# Nanobody swaps against sulfopyruvate decarboxylase subunit alpha

The target is sulfopyruvate decarboxylase subunit alpha from *Methanococcus maripaludis*.

Target sequence: MNASEAVYKAILDSGVDFVTSVPCANLKTVLNYLNDDKDIQHIPVTREEEGIGVCTGAYLGGRKTALLMQNSGLGNSINAIGSLVKVYKIPILIIISHRGDLKEKISAQIPMGQWTKKLLETVEIPYFSPKTPDEAYKLIKDASELSINMEYPVAILLDALYWEHDK

Starting nanobody, numbered sequentially along the chain: QLQLVESGGGLVQAGGSMRLSCAASGSSDTIGMGWHRQAPGKQRELVAAIVGGVAIYDDSVKGRFTISRDNTKNTVYLQMNSLKVEDTAVYYCARAISVGGSLSFYWGQGTQVTVSS

Modelled complex:
Amino acid sequence: MNASEAVYKAILDSGVDFVTSVPCANLKTVLNYLNDDKDIQHIPVTREEEGIGVCTGAYLGGRKTALLMQNSGLGNSINAIGSLVKVYKIPILIIISHRGDLKEKISAQIPMGQWTKKLLETVEIPYFSPKTPDEAYKLIKDASELSINMEYPVAILLDALYWEHDK
Amino acid sequence: QLQLVESGGGLVQAGGSMRLSCAASGSSDTIGMGWHRQAPGKQRELVAAIVGGVAIYDDSVKGRFTISRDNTKNTVYLQMNSLKVEDTAVYYCARAISVGGSLSFYWGQGTQVTVSS
Repeated sequence: MNASEAVYKAILDSGVDFVTSVPCANLKTVLNYLNDDKDIQHIPVTREEEGIGVCTGAYLGGRKTALLMQNSGLGNSINAIGSLVKVYKIPILIIISHRGDLKEKISAQIPMGQWTKKLLETVEIPYFSPKTPDEAYKLIKDASELSINMEYPVAILLDALYWEHDK
Repeated sequence: QLQLVESGGGLVQAGGSMRLSCAASGSSDTIGMGWHRQAPGKQRELVAAIVGGVAIYDDSVKGRFTISRDNTKNTVYLQMNSLKVEDTAVYYCARAISVGGSLSFYWGQGTQVTVSS
């Protein structure tokens, strides 16, 4: 499996049936797979914090949810994490395309890229950073199951080296 | 056999302190360890955990409880300060292990913590 196939298959095999997203370049292929899947409801949103709110409502309605976003969206999501997800104990799988760290060519991406892990630690979201498609398949499934068992958000970080496996 | 051995529970007066420990045997494929509690008539709830190196806490215990890990003994501790009657529950150690690409959860037998007024 290549990088995007592993992410898509892990989402499917985790039993996730409701996905919100804010599109970005690295997620494009994954989002195309989700749009073509009849068993997954995919709701693109304009801001990542809206994705958290919609996933919360879907979870309370009996769905198993994930949010797909770029790491820059973590900044607008902090309040929803604190005042909604943590207070109401909402499981959510958060799959983050991590830009601005390794091999970043756009200077405006670098500050948030370097802060991403520190911000997750500050808001107390556990995360895993798989490096290969096989690791991503296993860790995404693990993260989804952890989130449900803990009633707590769990994140997956997919950096530039990970996405090189799309070739 | 994977085993979780809990210790440290008992009776304590409100405002007091108590330390729980949980020793885990077996593999080092642990991706998370922590504590849940179940009060009479309530559902089991997360208290604190260390997952992927990140410590997390339920808001009701934040600032009063501290989770820590001794990597040399494969043991996790819960230091409970400023205990309240509402903290009365059975405390369960939990361990998440990834084995053969599959996630398994292991629970201890539970230790009673009783906080008297």

All structures here are computer models, and their effects on binding are predicted rather than measured.

## F to K at position 105

Can lysine replace this aromatic ring in the binder's CDR3 loop?

Predicted affinity is far lower, so the starting sequence remains the working design. F105 rests against target E145, L146 and N149, whereas K105 finds no lasting partner. This helical patch seems to suit a broad ring better than a flexible, charged chain, despite its glutamate.

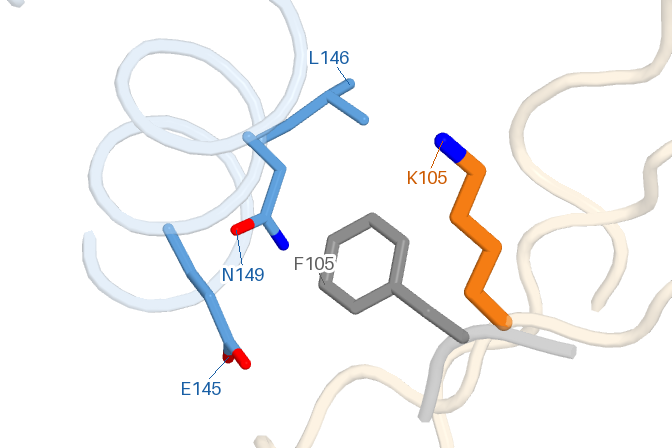
F to K at position 105, with the old side chain gray, the new one orange, and target E145, L146 and N149 blue. In every panel, a dashed line is a polar contact in that particular model; the text counts only contacts that most of the models share.

## S to N at position 98

What does a larger polar side chain do here in CDR3?

Computed binding is about level, and serine stays. Both residues hydrogen-bond to target D142, and asparagine's extra packing against it brings no evident benefit.

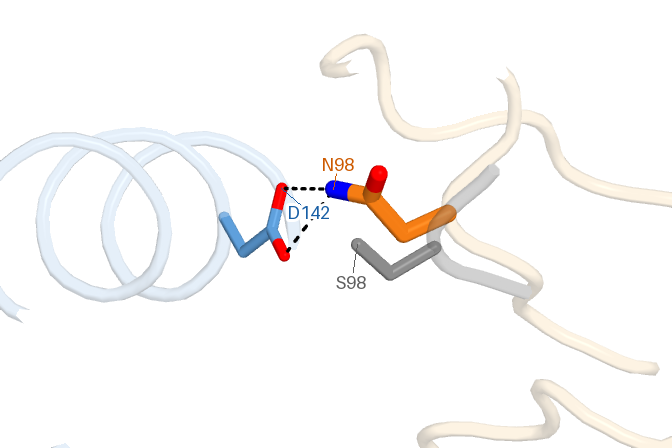
S to N at position 98, beside target D142.

## V to M at position 51

How does a longer hydrophobic side chain fare in CDR2?

The candidate ranks worse and is dropped. V51 touches target P126, F128 and M150; methionine trades F128 for L146. Binder I56 also loses target M150, and binder Y57 loses its backbone hydrogen bond to target E124, suggesting that the extra length unsettles the loop.

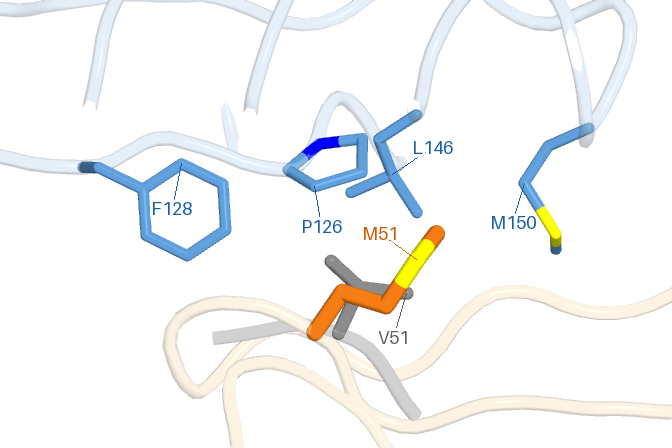
V to M at position 51, with target P126, F128, L146 and M150.

## S to H at position 102

Does histidine matter at this CDR3 position?

The ranking hardly moves, so serine remains. S102 only grazes target D142, and histidine merely brushes D142 and E145. The position probably lies too near the edge of the interface for either to contribute much.

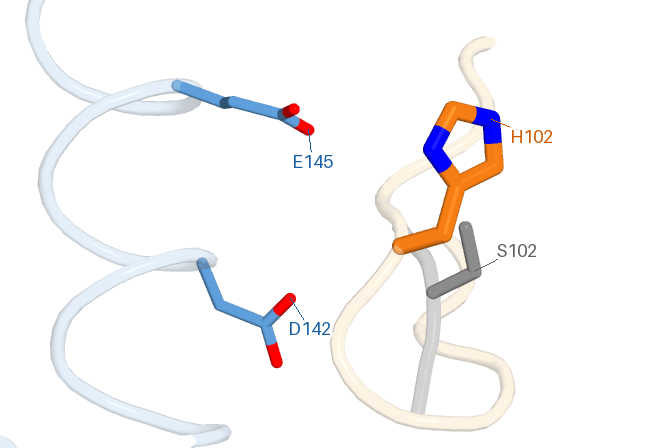
S to H at position 102, near target D142 and E145.

## S to Y at position 98

What happens when this CDR3 hydroxyl sits on an aromatic ring?

The calculation slightly favors the swap, and Y98 enters the working design. Tyrosine keeps a hydrogen bond to target D142 while lying against both K138 and D142. That added surface may explain the small gain.

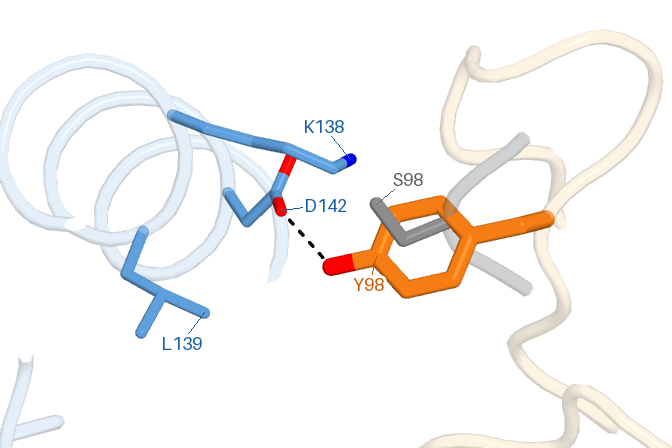
S to Y at position 98, with target K138, L139 and D142.

## V to L at position 54

How does leucine compare with valine here in CDR2?

Computed binding goes up slightly, and L54 is carried forward. Valine contacts target E121, E124, P126 and Y127; leucine exchanges Y127 for I125, while binder I31 picks up target L146. The longer side chain may fit this stretch a little more comfortably.

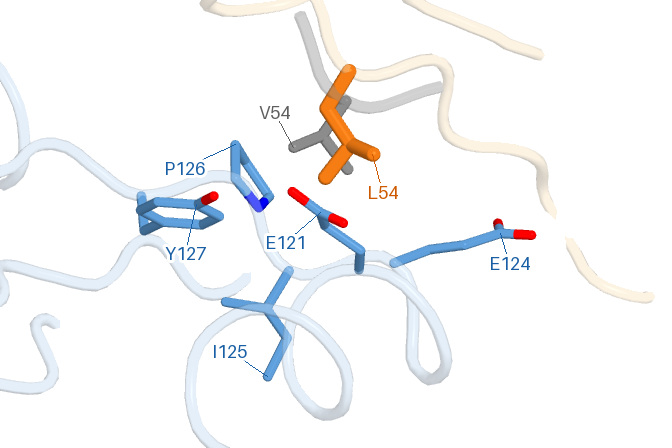
V to L at position 54, with target E121, E124, I125, P126 and Y127.

## G to S at position 32

What follows from giving this CDR1 glycine a side chain?

The candidate ranks slightly better and becomes the working design. Glycine has no stable target contact, and serine only skims target L146. The contacts say little about the gain, although serine could make the loop less flexible.

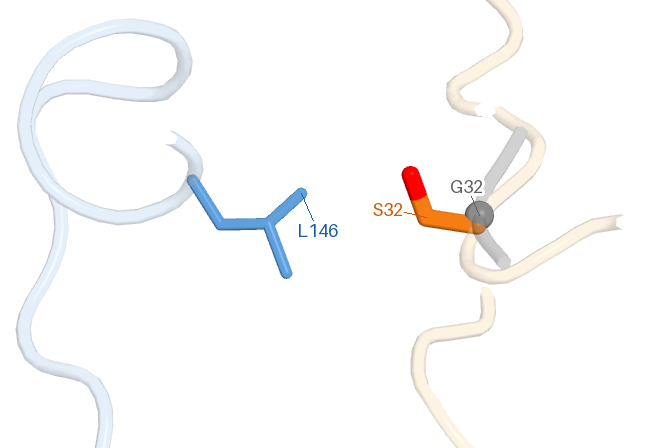
G to S at position 32, near target L146.

## I to L at position 31

Does moving a side-chain branch in CDR1 make a difference?

Predicted affinity is slightly higher, and L31 is kept. Both isomers sit against target F128 and L146, a hydrophobic pairing. Elsewhere, binder L54 loses target I125 and binder L103 loses target L146, so the contacts do not explain the improvement.

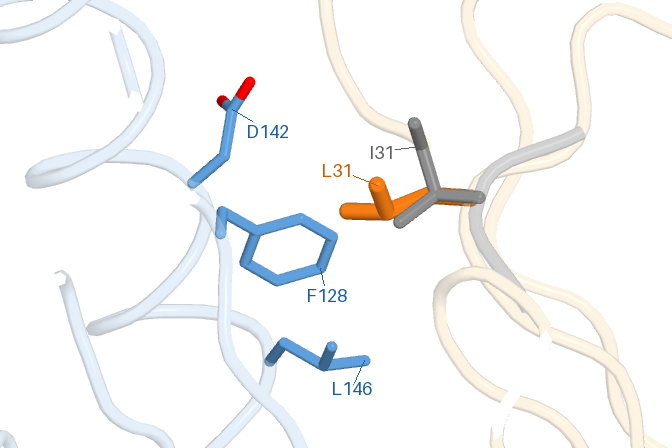
I to L at position 31, with target F128, D142 and L146.

## V to Y at position 51

How does an aromatic ring do in place of this CDR2 valine?

The calculation strongly disfavors it, and valine stays. Tyrosine retains target P126, reaches Y127 and L146, and hydrogen-bonds to the Y127 backbone, but gives up F128 and M150. New polar links join binder S32, H36 and R44 to target Y152, M150 and E151, respectively. Together, these changes suggest that the ring pushes the binder into a less suitable placement.

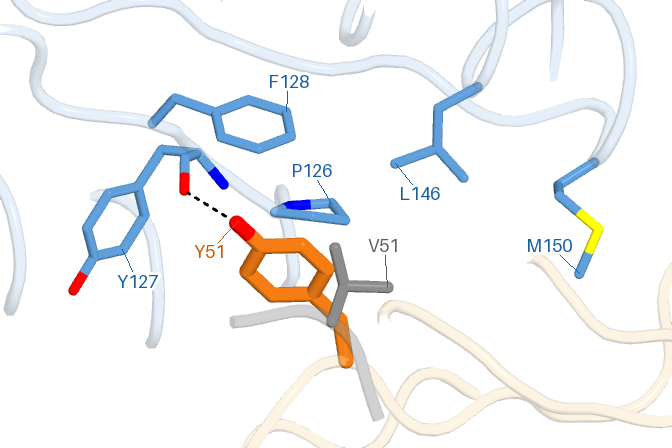
V to Y at position 51, with target P126, Y127, F128, L146 and M150.

## I to N at position 56

Can a polar amide stand in for this CDR2 isoleucine?

The candidate ranks far worse and is set aside. I56 lies against target E124 and Y152. With asparagine, the binder cannot be placed reliably, so its new contacts are unknown. Lost nonpolar packing is a plausible but uncertain cause.

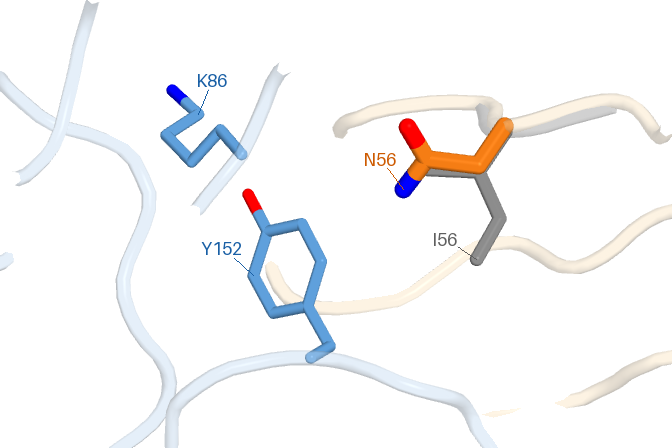
I to N at position 56, with the old binder overlaid on the new pose and target K86 and Y152 drawn.

## A to W at position 96

What does a much larger residue do at this CDR3 site?

Computed binding goes down sharply, so alanine remains. A96 scarcely reaches target L146, while tryptophan covers L146, N149 and M150 and hydrogen-bonds to N149. However, binder F105 loses its hold on target E145, L146 and N149. The new ring apparently displaces a more useful one.

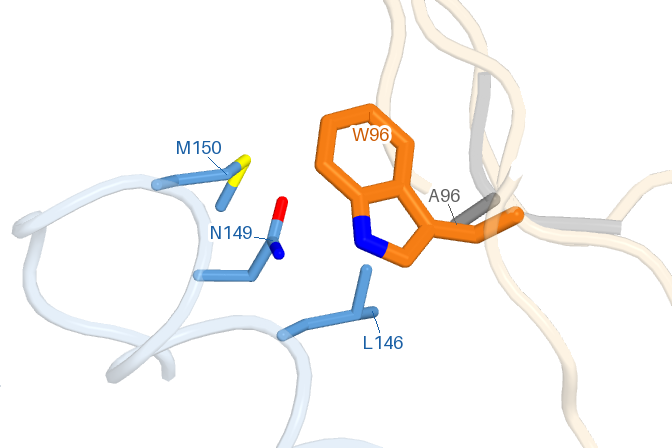
A to W at position 96, with target L146, N149 and M150.

## F to Y at position 105

What is the effect of adding a hydroxyl to this CDR3 ring?

The swap is predicted to be tolerated, with no clear gain, and F105 stays. Tyrosine preserves the packing against target E145, L146 and N149 and adds hydrogen bonds to the E145 and L146 backbone. The shared ring seems to matter most; the new bonds may only repay the cost of taking the hydroxyl out of water.

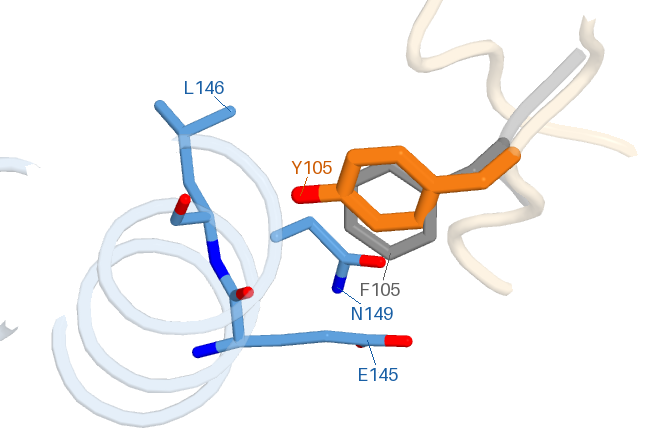
F to Y at position 105, with target E145, L146 and N149.

## Y to S at position 98

What if the original serine returns in the current working design?

Predicted affinity is essentially unchanged, and Y98 is retained. Serine still hydrogen-bonds to target D142 but lacks tyrosine's bond to K138 and its packing on both residues. Tyrosine's earlier advantage therefore looks marginal or dependent on the surrounding sequence.

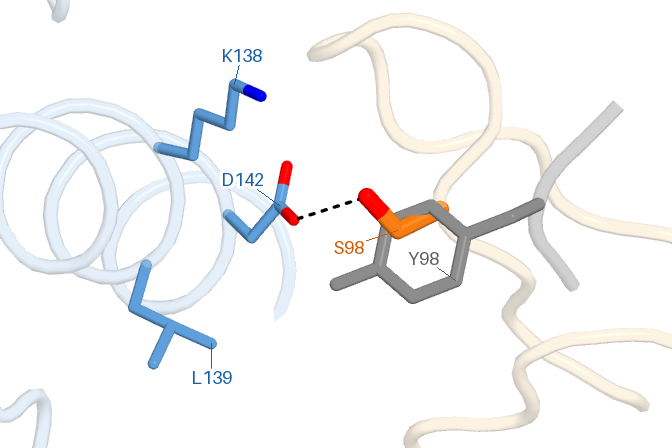
Y to S at position 98, with target K138, L139 and D142.

## G to E at position 52

How does an acidic side chain fare in place of this CDR2 glycine?

The candidate ranks about the same and is not adopted. Glycine makes only glancing contact with target F128, whereas glutamate leans against it. The cost of bringing a charge near a hydrophobic surface may offset that packing.

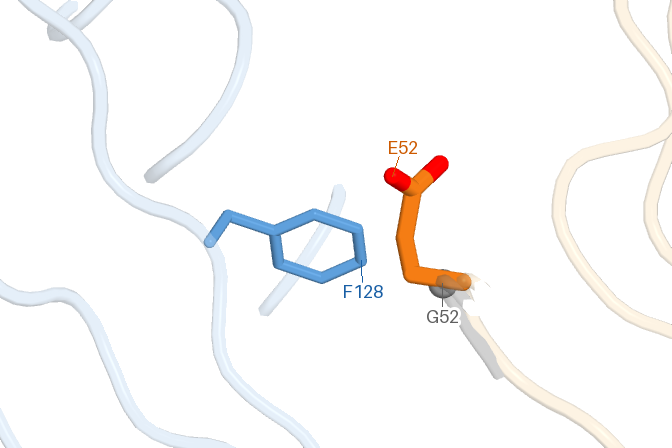
G to E at position 52, beside target F128.

## V to I at position 51

What does just one more carbon do at this CDR2 position?

The swap is predicted to be damaging, and valine stays. Isoleucine keeps target P126, F128 and M150 and adds L146, so lost contacts are not the explanation. Since methionine and tyrosine also rank below valine, limited room is a reasonable inference.

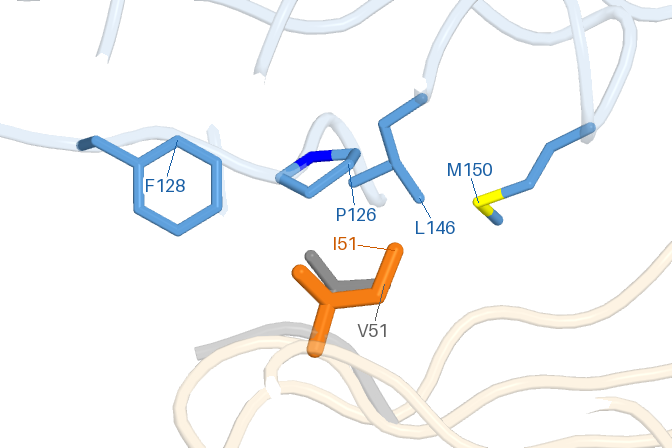
V to I at position 51, with target P126, F128, L146 and M150.

## F to S at position 105

Can a small polar residue take over from the CDR3 ring?

Predicted affinity is lower, and the working design keeps F105. Serine hydrogen-bonds to target N149 but gives up the packing across E145, L146 and N149. Alongside the lysine and tyrosine candidates, this points to a need for broad side-chain coverage.

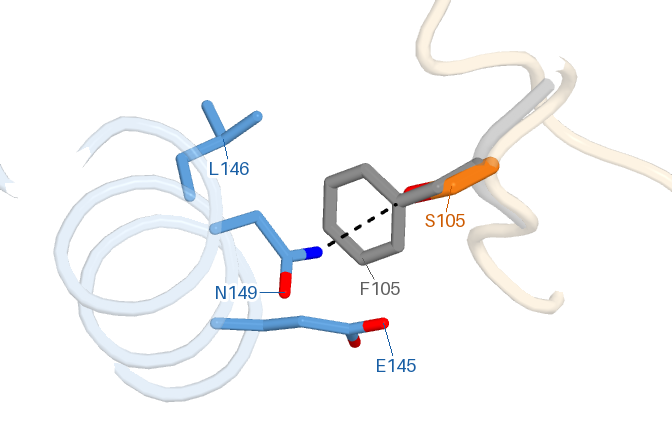
F to S at position 105, with target E145, L146 and N149.

## L to N at position 54

What happens when this CDR2 leucine becomes a polar residue of similar size?

The calculation disfavors the swap, so leucine stays. L54 presses against target E121 and E124, while asparagine only brushes E121 and Y127. The salt bridge from binder D58 to target K89 also disappears. Nonpolar packing seems useful even beside glutamates, perhaps against their carbon stems.

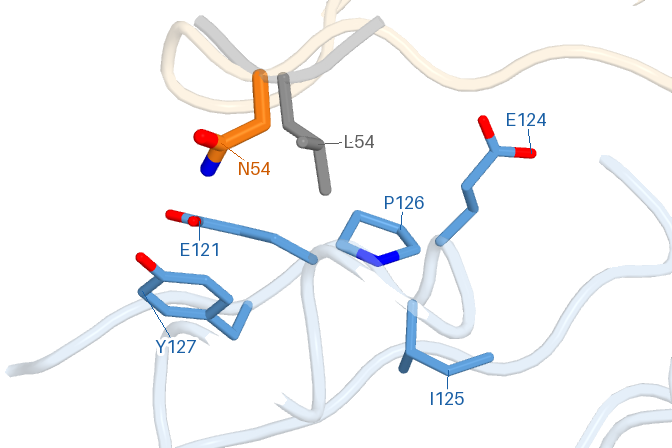
L to N at position 54, with target E121, E124, I125, P126 and Y127.

## The final design and what the predictions favor

The best design overall combines I to L at position 31, G to S at position 32, V to L at position 54 and S to Y at position 98. Each step is slight, yet together they rank far better than the start, with a confidently modelled interface.

Final sequence: QLQLVESGGGLVQAGGSMRLSCAASGSSDTLSMGWHRQAPGKQRELVAAIVGGLAIYDDSVKGRFTISRDNTKNTVYLQMNSLKVEDTAVYYCARAIYVGGSLSFYWGQGTQVTVSS

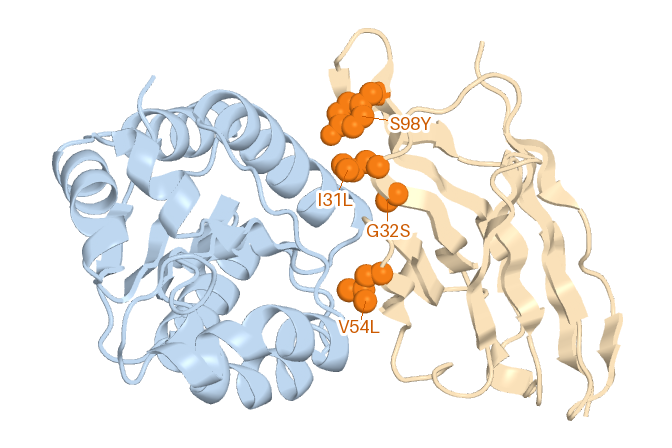
The final complex, with the target pale blue, the binder pale orange and side chains that differ from the start as orange spheres.

The predictions favor a binder built around well-fitted nonpolar side chains. Binder position 105 suits an aromatic ring, F or Y, across target E145, L146 and N149. Position 51 suits compact valine against target P126, F128 and M150. Aliphatic residues are preferred at position 56, against target E124 and Y152, and at position 54, against target E121 and E124. Leucine has a slight edge at position 31, on target F128 and L146, as does serine at position 32.

Polar contacts surround this core. Binder position 98 accepts S, N or Y, each hydrogen-bonding to target D142. Binder D58 and K62 form salt bridges with target K89 and E124, respectively, and binder Y57 makes a backbone hydrogen bond to E124, though no swap tests these directly.

The calculations argue against enlarging binder V51, putting asparagine at 54 or 56, removing the ring at 105, or crowding it with tryptophan at 96. Added contacts alone do not ensure higher predicted affinity, especially when they displace existing packing.